Target, the cell envelope integrity inner membrane protein TolA from Cedecea neteri (possibly one domain of it): MTRFGLRTLILSGCLSVAGCQHRTVTTPPPDAPIHFGDKYTGDNPNEYAGLLSRAIEQNFFDIDQWRGKTCTLRLNMEEKTVKYEHGNLELCRAAMGDVSGAVLPAPSEAVRKVFVHVALEFKP
Starting binder, a nanobody: DVQLQASGGGSVQAGGSLRLSCVASQNIVDKYVMGWYRQVPGSQRERVALIYSVITAVAGSVEGRFTISRDNAKNSIYLQMNNLKPEDSAVYYCRASRRGSYWGQGTQVTVSS

TolA belongs to the Tol-Pal system, which helps Gram-negative bacteria keep their envelope intact. The structures described here, and the verdicts on binding drawn from them, were computed; nothing was measured. Residues are numbered sequentially along each chain as shown, not by an antibody scheme.

The site combined a helical stretch of the target, from Pro45 to Glu57, with a strand running from Val116 to Phe122, and Phe115 lay in the loop just before that strand. Most of the binder's contacts came from CDR2. There, Leu50 packed on the target's Phe115, Tyr52 on its Ala49, Gly50 and Ser53, and Ile55 on its Leu52, Ser53 and Val118. Val54 and Thr56 formed backbone hydrogen bonds with the target's strand. Val33 in CDR1, Arg47 in the framework and Ser97 in CDR3 all met the target's Asn46.

Each trial mutated the template, meaning the best design so far. Mutations entered the template only if predicted binding improved.

## Trial 1: S53N/V54D

Both positions are in CDR2. In the template, the binder's Ser53 hydrogen-bonded to the target's Glu57, while Val54 packed on Glu121 and Phe122 and paired with Glu121 through the backbone. The double mutation was predicted to be strongly damaging, and the template was kept. The model could not place either new side chain reliably. One likely problem is Asp54, which would bring negative charge towards an acidic part of the target.

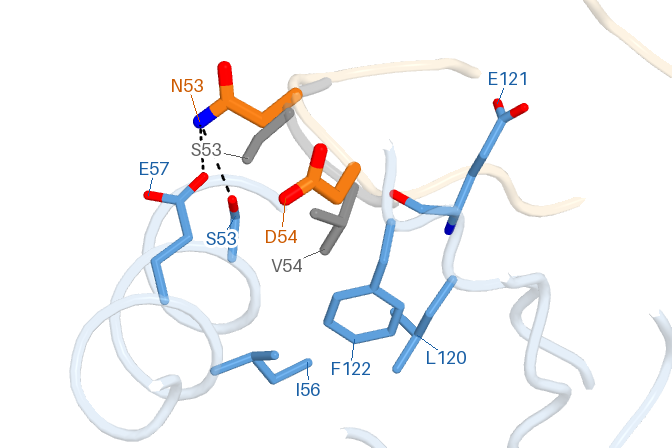
S53N and V54D near the target's Ser53, Ile56, Glu57, Leu120, Glu121 and Phe122, with the old side chains in gray, the new ones in orange and the target's residues in blue. Throughout, dashed lines are the polar contacts of just the one model drawn; only those that persist from model to model count as bonds in the text.

## Trial 2: I55N

The binder's Ile55, near the tip of CDR2, packed on the target's Leu52, Ser53 and Val118. Replacing it with Asn made predicted binding much weaker, so Ile55 remained. No trustworthy position emerged for Asn55. Because this was a single mutation, the loss belongs to it alone. A polar amide probably makes a poor substitute for a greasy side chain beside Leu52 and Val118.

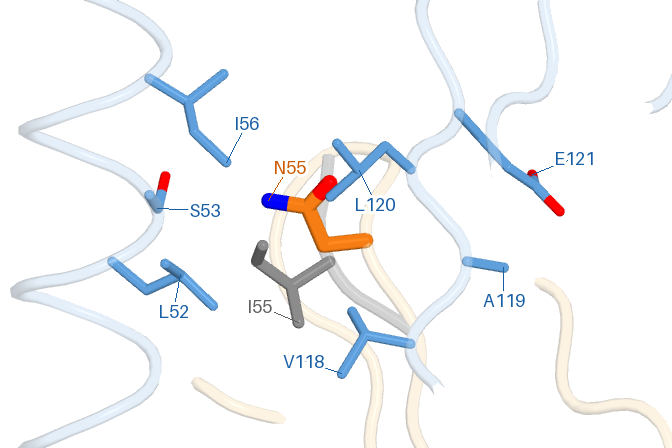
I55N, laid onto the earlier design's pose, near the target's Leu52, Ser53, Ile56, Val118, Ala119, Leu120 and Glu121.

## Trial 3: S53T/V54E

This trial returned to the binder's Ser53, with its hydrogen bond to the target's Glu57, and to Val54, which packed on Glu121 and Phe122 and paired with Glu121. The modelled interaction got far weaker, and neither mutation was carried forward. Thr53 and Glu54 both hydrogen-bonded to the target's Ser53. Glu54 also kept the backbone pairing and touched several residues, but it sat close to the target's Glu57. Repulsion between these like charges may have outweighed the added contacts.

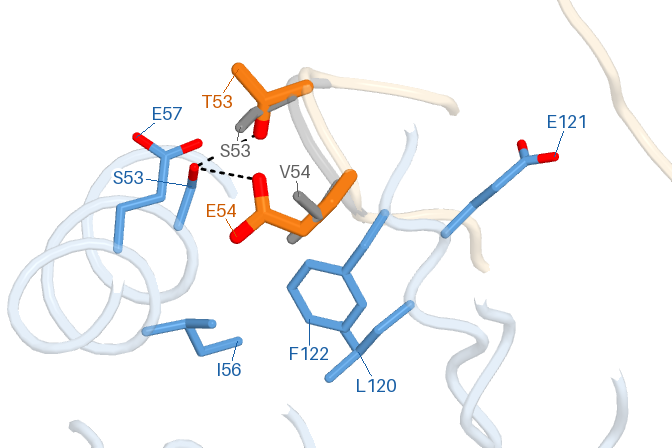
S53T and V54E near the target's Ser53, Ile56, Glu57, Leu120, Glu121 and Phe122.

## Trial 4: L50I/S53N

Leu50, at the start of CDR2, packed on the target's Phe115, and the binder's Ser53 hydrogen-bonded to Glu57. Together the mutations were predicted to be severely damaging; the template stood. Asn53 still reached Glu57 and added a hydrogen bond to the target's Ser53. Ile50, however, packed on Asn46 instead of Phe115. Losing that nonpolar contact is a plausible cause, though the trial cannot separate the two mutations.

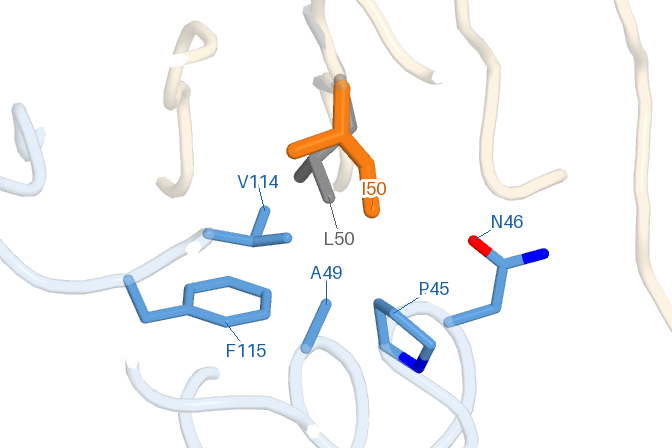
L50I near the target's Pro45, Asn46, Ala49, Val114 and Phe115.

## Trial 5: Y52W/S53L

The binder's Tyr52 packed on the target's Ala49, Gly50 and Ser53, next to the binder's Ser53 and its hydrogen bond to Glu57. Predicted binding dropped by a wide margin with Trp52 and Leu53 in place, and both were discarded. The model gave no dependable placement for either. Leu53 could not replace the serine's hydrogen bond, which may have contributed, but the share of each mutation is unknown.

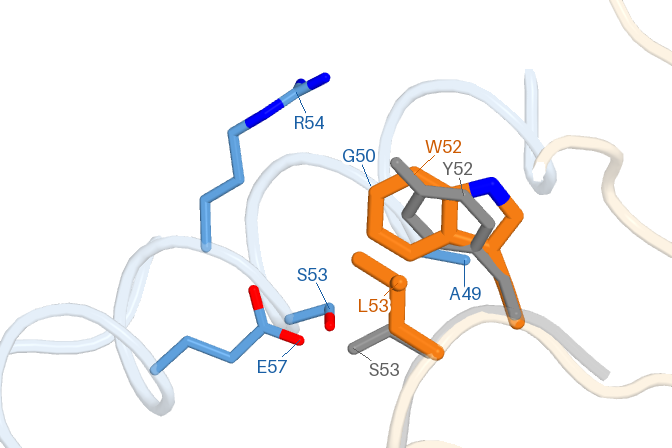
Y52W and S53L near the target's Ala49, Gly50, Ser53, Arg54 and Glu57.

## Trial 6: I55P

Here Ile55, with its contacts to the target's Leu52, Ser53 and Val118, was replaced by Pro alone. The change was predicted to be highly damaging, and the template still carried Ile55. Pro55 could not be positioned with confidence. Proline's rigid ring restricts the backbone, which may be unwelcome between two residues, 54 and 56, that both pair with the target's strand.

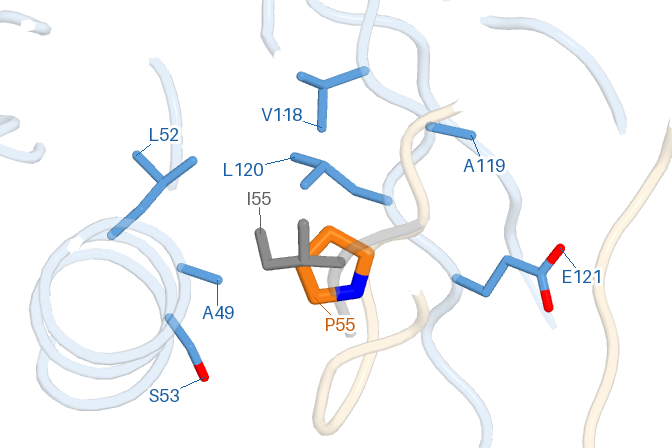
I55P, laid onto the earlier design's pose, near the target's Ala49, Leu52, Ser53, Val118, Ala119, Leu120 and Glu121.

## Trial 7: T56K

Thr56 paired with the target's Ala119 through the backbone, and its side chain made a further hydrogen bond to the backbone of Ala119. With Lys in its place, predicted binding was stronger, and T56K entered the template. Lys56 preserved the backbone pairing while its side chain packed on Glu121 and formed a salt bridge with it. The attraction between opposite charges probably accounts for the gain.

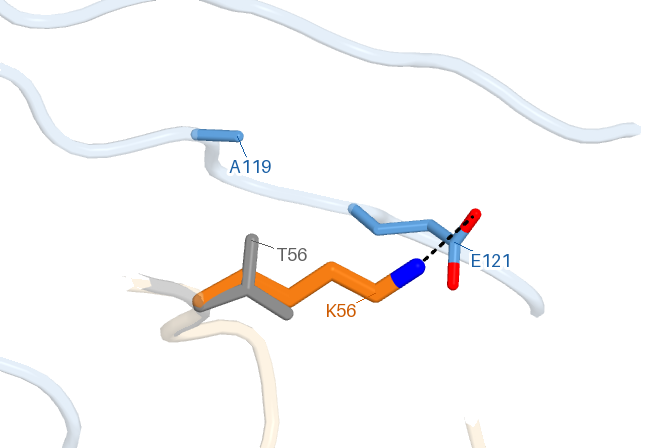
T56K near the target's Ala119 and Glu121.

## Trial 8: V33P/S53T/I55Y

Three contacts changed at once: Val33 in CDR1, packed on the target's Asn46; the binder's Ser53, hydrogen-bonded to Glu57; and Ile55, now packed on Leu52 and Ser53. The modelled interaction became far weaker, leaving the Lys56 template as it was. None of the new side chains settled reliably. Tyr55 is considerably larger than Ile and may not fit the same space, but the loss cannot be assigned to one mutation.

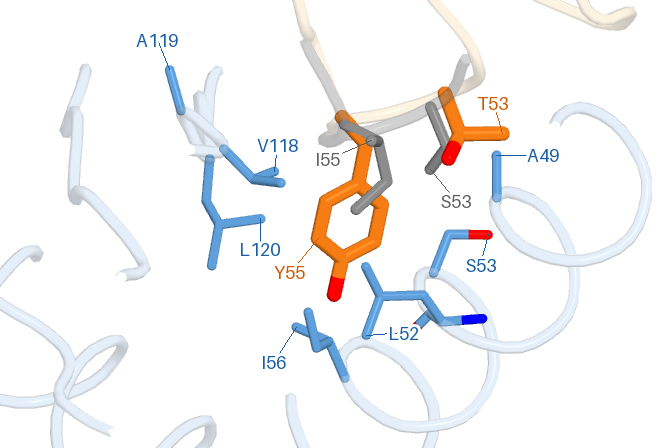
I55Y and S53T, laid onto the earlier design's pose, near the target's Ala49, Leu52, Ser53, Ile56, Val118, Ala119 and Leu120.

## Trial 9: I55V/K56Y

Ile55 packed on the target's Leu52 and Ser53; Lys56 paired with Ala119 and held its salt bridge to Glu121. This pair was predicted to be very damaging and was not adopted. Yet Val55 kept both of its predecessor's contacts, and Tyr56 kept the backbone pairing, packed on Ala119 and Glu121, and hydrogen-bonded to Glu121. Tyr52 gained a backbone hydrogen bond to the target's Ser53, while Val54 lost its packing on Glu121. These contacts do not explain so large a drop.

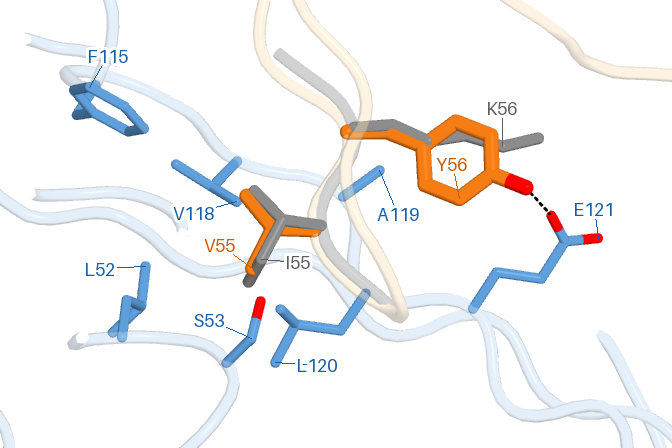
I55V and K56Y near the target's Leu52, Ser53, Phe115, Val118, Ala119, Leu120 and Glu121.

## Trial 10: L50I/V58I/S97R

Leu50 packed on the target's Phe115, Val58 at the end of CDR2 made only slight contact with Val114, and Ser97 in CDR3 hydrogen-bonded to Asn46. Predicted binding was much weaker with all three replaced, so the template was unchanged. Ile58 gained backbone pairing with His117, and the binder's Glu63 formed a salt bridge with the target's Arg74. Against that, Arg97 only grazed Asn44 and Asn46, Arg47 lost its hydrogen bond to Asn46, and Ile50 had little hold on Phe115. The weakened nonpolar contact at 50 is one likely contributor.

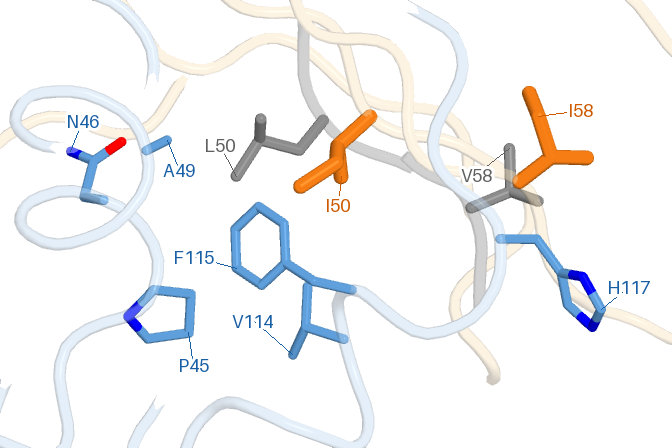
L50I and V58I near the target's Pro45, Asn46, Ala49, Val114, Phe115 and His117.

## Trial 11: S97T

Ser97 was tested alone, starting from its hydrogen bond to the target's Asn46. Thr was predicted to be tolerated: binding was about the same, and the template kept Ser97. The new side chain lost the hydrogen bond and made only light contact with Asn46. That bond therefore probably contributed little to the prediction in this context.

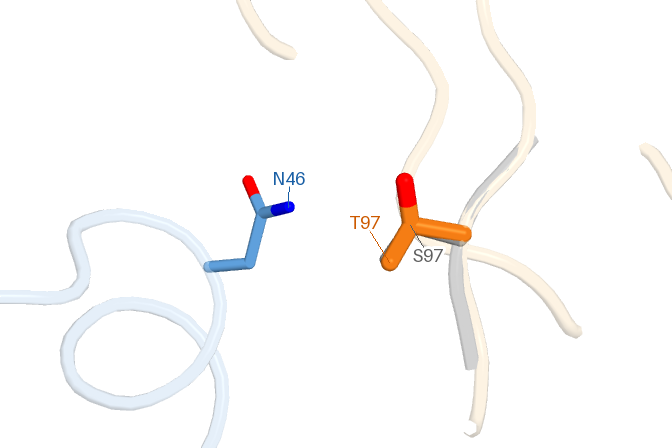
S97T near the target's Asn46.

## Trial 12: K56L/S97N

Lys56 supplied backbone pairing with the target's Ala119 and a salt bridge to Glu121; Ser97 supplied the hydrogen bond to Asn46. The two mutations together were predicted to be advantageous, and both joined the template. Leu56 kept the pairing and packed on Ala119, Asn97 kept the hydrogen bond, and the binder's Arg70 formed a new salt bridge with Glu121. Nonpolar Leu56 probably suits Ala119, with Arg70 now meeting the nearby negative charge. How much each mutation contributed is unknown.

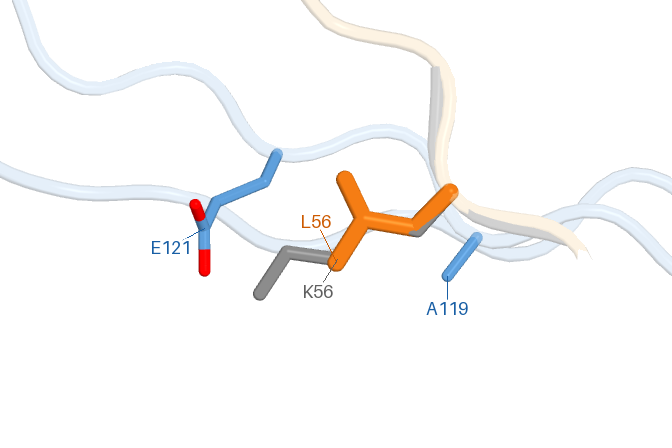
K56L near the target's Ala119 and Glu121.

## Trial 13: S53G/V58S/R98G

In the template, the binder's Ser53 hydrogen-bonded to the target's Ser53 and Glu57, Val58 touched Val114 only lightly, and Arg98 in CDR3 had no steady contact. The triple mutation made predicted binding stronger, and all three changes were carried forward. Gly53 gave up the hydrogen bonds, and Gly98 still touched nothing. Ser58 paired through its backbone with Val116 and His117, Gly64 made a backbone hydrogen bond to His117, Leu50 now packed on Ala49, and Asn97 packed on Asn46. Arg70 lost its salt bridge and Glu63 its packing on His117. The extra backbone hydrogen bonds may explain the gain, but no single mutation can claim it.

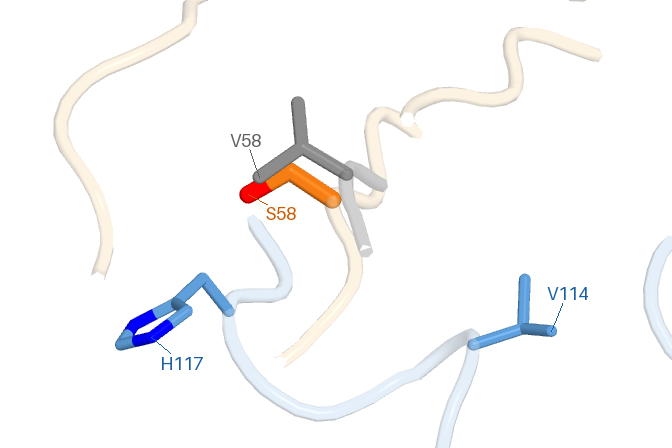
V58S near the target's Val114 and His117.

## Trial 14: V54T/S58Y/N97H

Val54 packed on the target's Glu57, Glu121 and Phe122 and paired with Glu121; Ser58 paired with Val116 and His117; Asn97 packed on and hydrogen-bonded to Asn46. Changing all three was predicted to be severely damaging, and the template was retained. Thr54 kept its pairing but lost Glu57, Tyr58 paired only with His117, and His97 lost the hydrogen bond. The binder's Glu63 gained a salt bridge with Arg74 and packing on His117, but Leu50 lost Pro45, Gly60 its pairing with Lys113, and Gly64 its hydrogen bond to His117. The bulk of Tyr58 may have disturbed this backbone network.

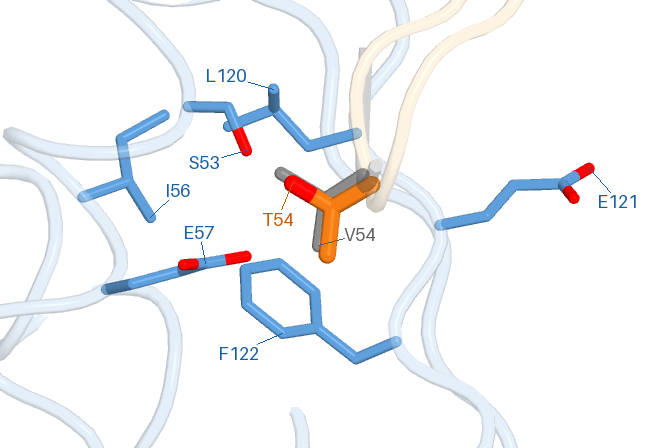
V54T near the target's Ser53, Ile56, Glu57, Leu120, Glu121 and Phe122.

## Trial 15: L50Y/G53F/L56F

Leu50 now packed on the target's Pro45, Ala49 and Phe115, Gly53 lightly touched Ser53 and Glu57, and Leu56 paired with and packed on Ala119. With an aromatic residue at all three positions, the modelled interaction was far weaker, and the template did not change. The model failed to settle any of the new side chains. Three large rings probably demanded more room than this part of the interface offers.

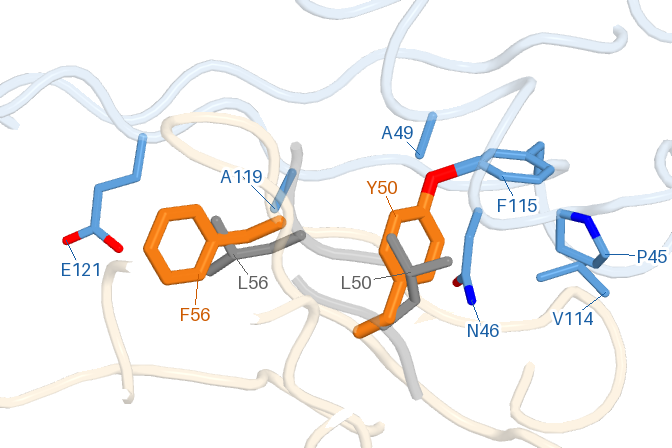
L50Y and L56F near the target's Pro45, Asn46, Ala49, Val114, Phe115, Ala119 and Glu121.

## Trial 16: L50W/V54F/S58N

The same Leu50 contacts were at stake, along with Val54's packing on the target's Glu57, Glu121 and Phe122, its pairing with Glu121, and Ser58's pairing with Val116 and His117. A large loss of predicted binding followed, and none of the mutations was kept. All three new residues lacked a reliable position. Trp50 and Phe54 are much bulkier than the residues they replaced, so crowding is a reasonable suspicion.

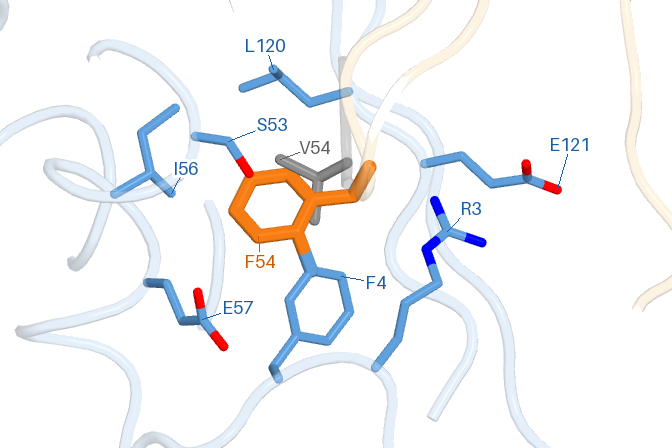
V54F near the target's Arg3, Phe4, Ser53, Ile56, Glu57, Leu120 and Glu121.

## Trial 17: L50N/I55N

Both mutations replaced a nonpolar anchor with Asn: Leu50, on the target's Pro45, Ala49 and Phe115, and Ile55, on Leu52, Ser53 and Phe115. They were predicted to be severely damaging together, and the template kept both originals. Neither Asn could be placed with confidence. Polar side chains probably serve these nonpolar contacts badly. Asn55 had already failed alone in an earlier template; the effect of Asn50 was not isolated.

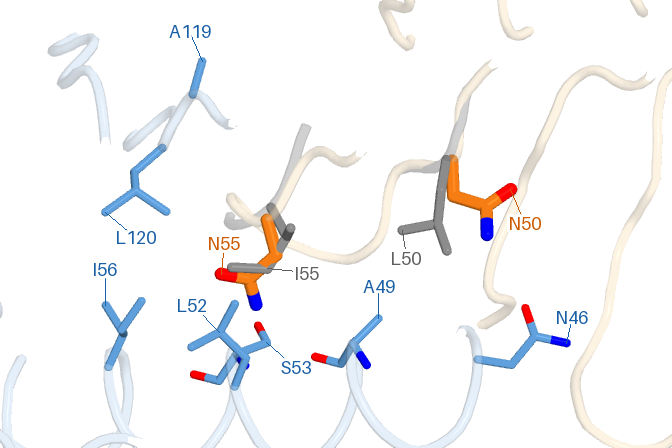
I55N and L50N, laid onto the earlier design's pose, near the target's Asn46, Ala49, Leu52, Ser53, Ile56, Ala119 and Leu120.

## Trial 18: Y52G/L56F

Tyr52 packed on the target's Ala49, Gly50 and Ser53, and Leu56 paired with and packed on Ala119. Predicted binding was again far weaker, and the mutations were rejected. The model found no dependable arrangement for either residue. Gly52 has no side chain to fill the space left by Tyr, a likely part of the loss, although Phe56 changed at the same time.

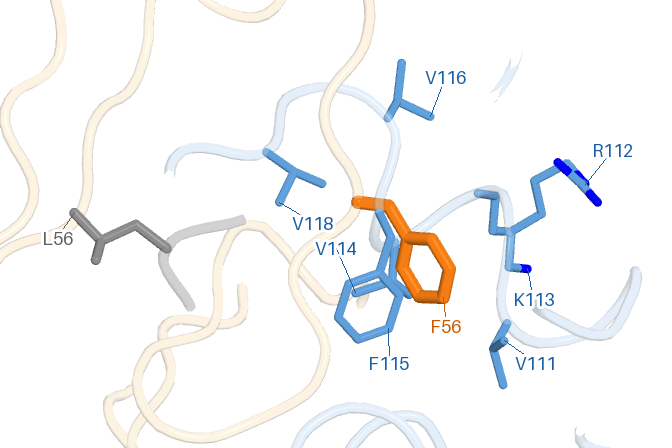
L56F, laid onto the earlier design's pose, near the target's Val111, Arg112, Lys113, Val114, Phe115, Val116 and Val118.

## The final design

The best design was the template from Trial 13. It differs from the start by S53G, T56L, V58S, S97N and R98G, its predicted binding is far stronger, and its interface was modelled with confidence.

Final binder: DVQLQASGGGSVQAGGSLRLSCVASQNIVDKYVMGWYRQVPGSQRERVALIYGVILASAGSVEGRFTISRDNAKNSIYLQMNNLKPEDSAVYYCRANGRGSYWGQGTQVTVSS

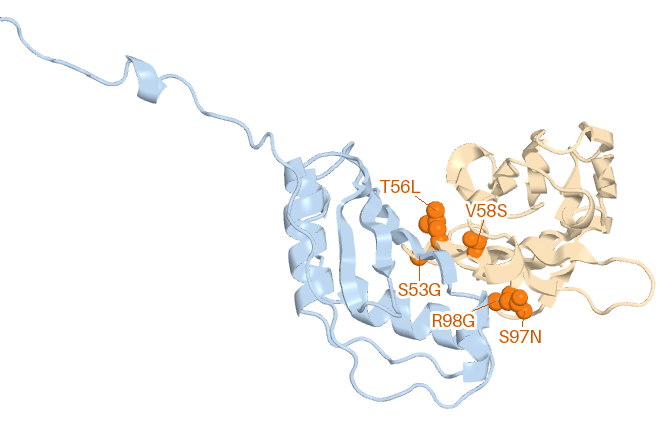
The whole final complex, with the target in pale blue, the binder in pale orange and the side chains that differ from the start as orange spheres.

## What this target wants from a binder

The predictions favor a nonpolar CDR2 that also pairs with the target's strand. Ile55 is the best-tested anchor: Asn and Pro each failed there alone, and Val and Tyr failed in combinations. Leu50 suits the patch formed by Pro45, Ala49 and Phe115. Ile, Tyr, Trp and Asn all appeared there in losing sets, though never alone. Tyr52 likewise looks worth keeping against Ala49, Gly50 and Ser53, since Trp and Gly failed in company.

At 54, Val packs beside Glu57 and Glu121 while its backbone pairs with the strand. Acidic residues are best avoided there; Thr and Phe also sat in losing sets. Position 56 needs to keep its backbone pairing with Ala119. Lys improved on Thr by itself, and Leu then did better than Lys alongside S97N, whereas Tyr and Phe appeared only in losing combinations.

Gly53 and Ser58 arrived together in a winning set, so small residues are favored at both positions without proof of either's separate value. Larger replacements at these positions came only in losing sets. At 97, Asn hydrogen-bonds to the target's Asn46 and Thr was tolerated in place of Ser, while Arg and His accompanied losses. Val33 and Arg47 also meet that end of the helix; Pro33 failed in a triple mutation, and Arg47 was never varied. Gly98 touches nothing, so its contribution remains open.

The predictions therefore favor preserving the nonpolar anchors and the backbone pairing, keeping negative charge away from Glu57 and Glu121, and testing the still-entangled mutations one at a time.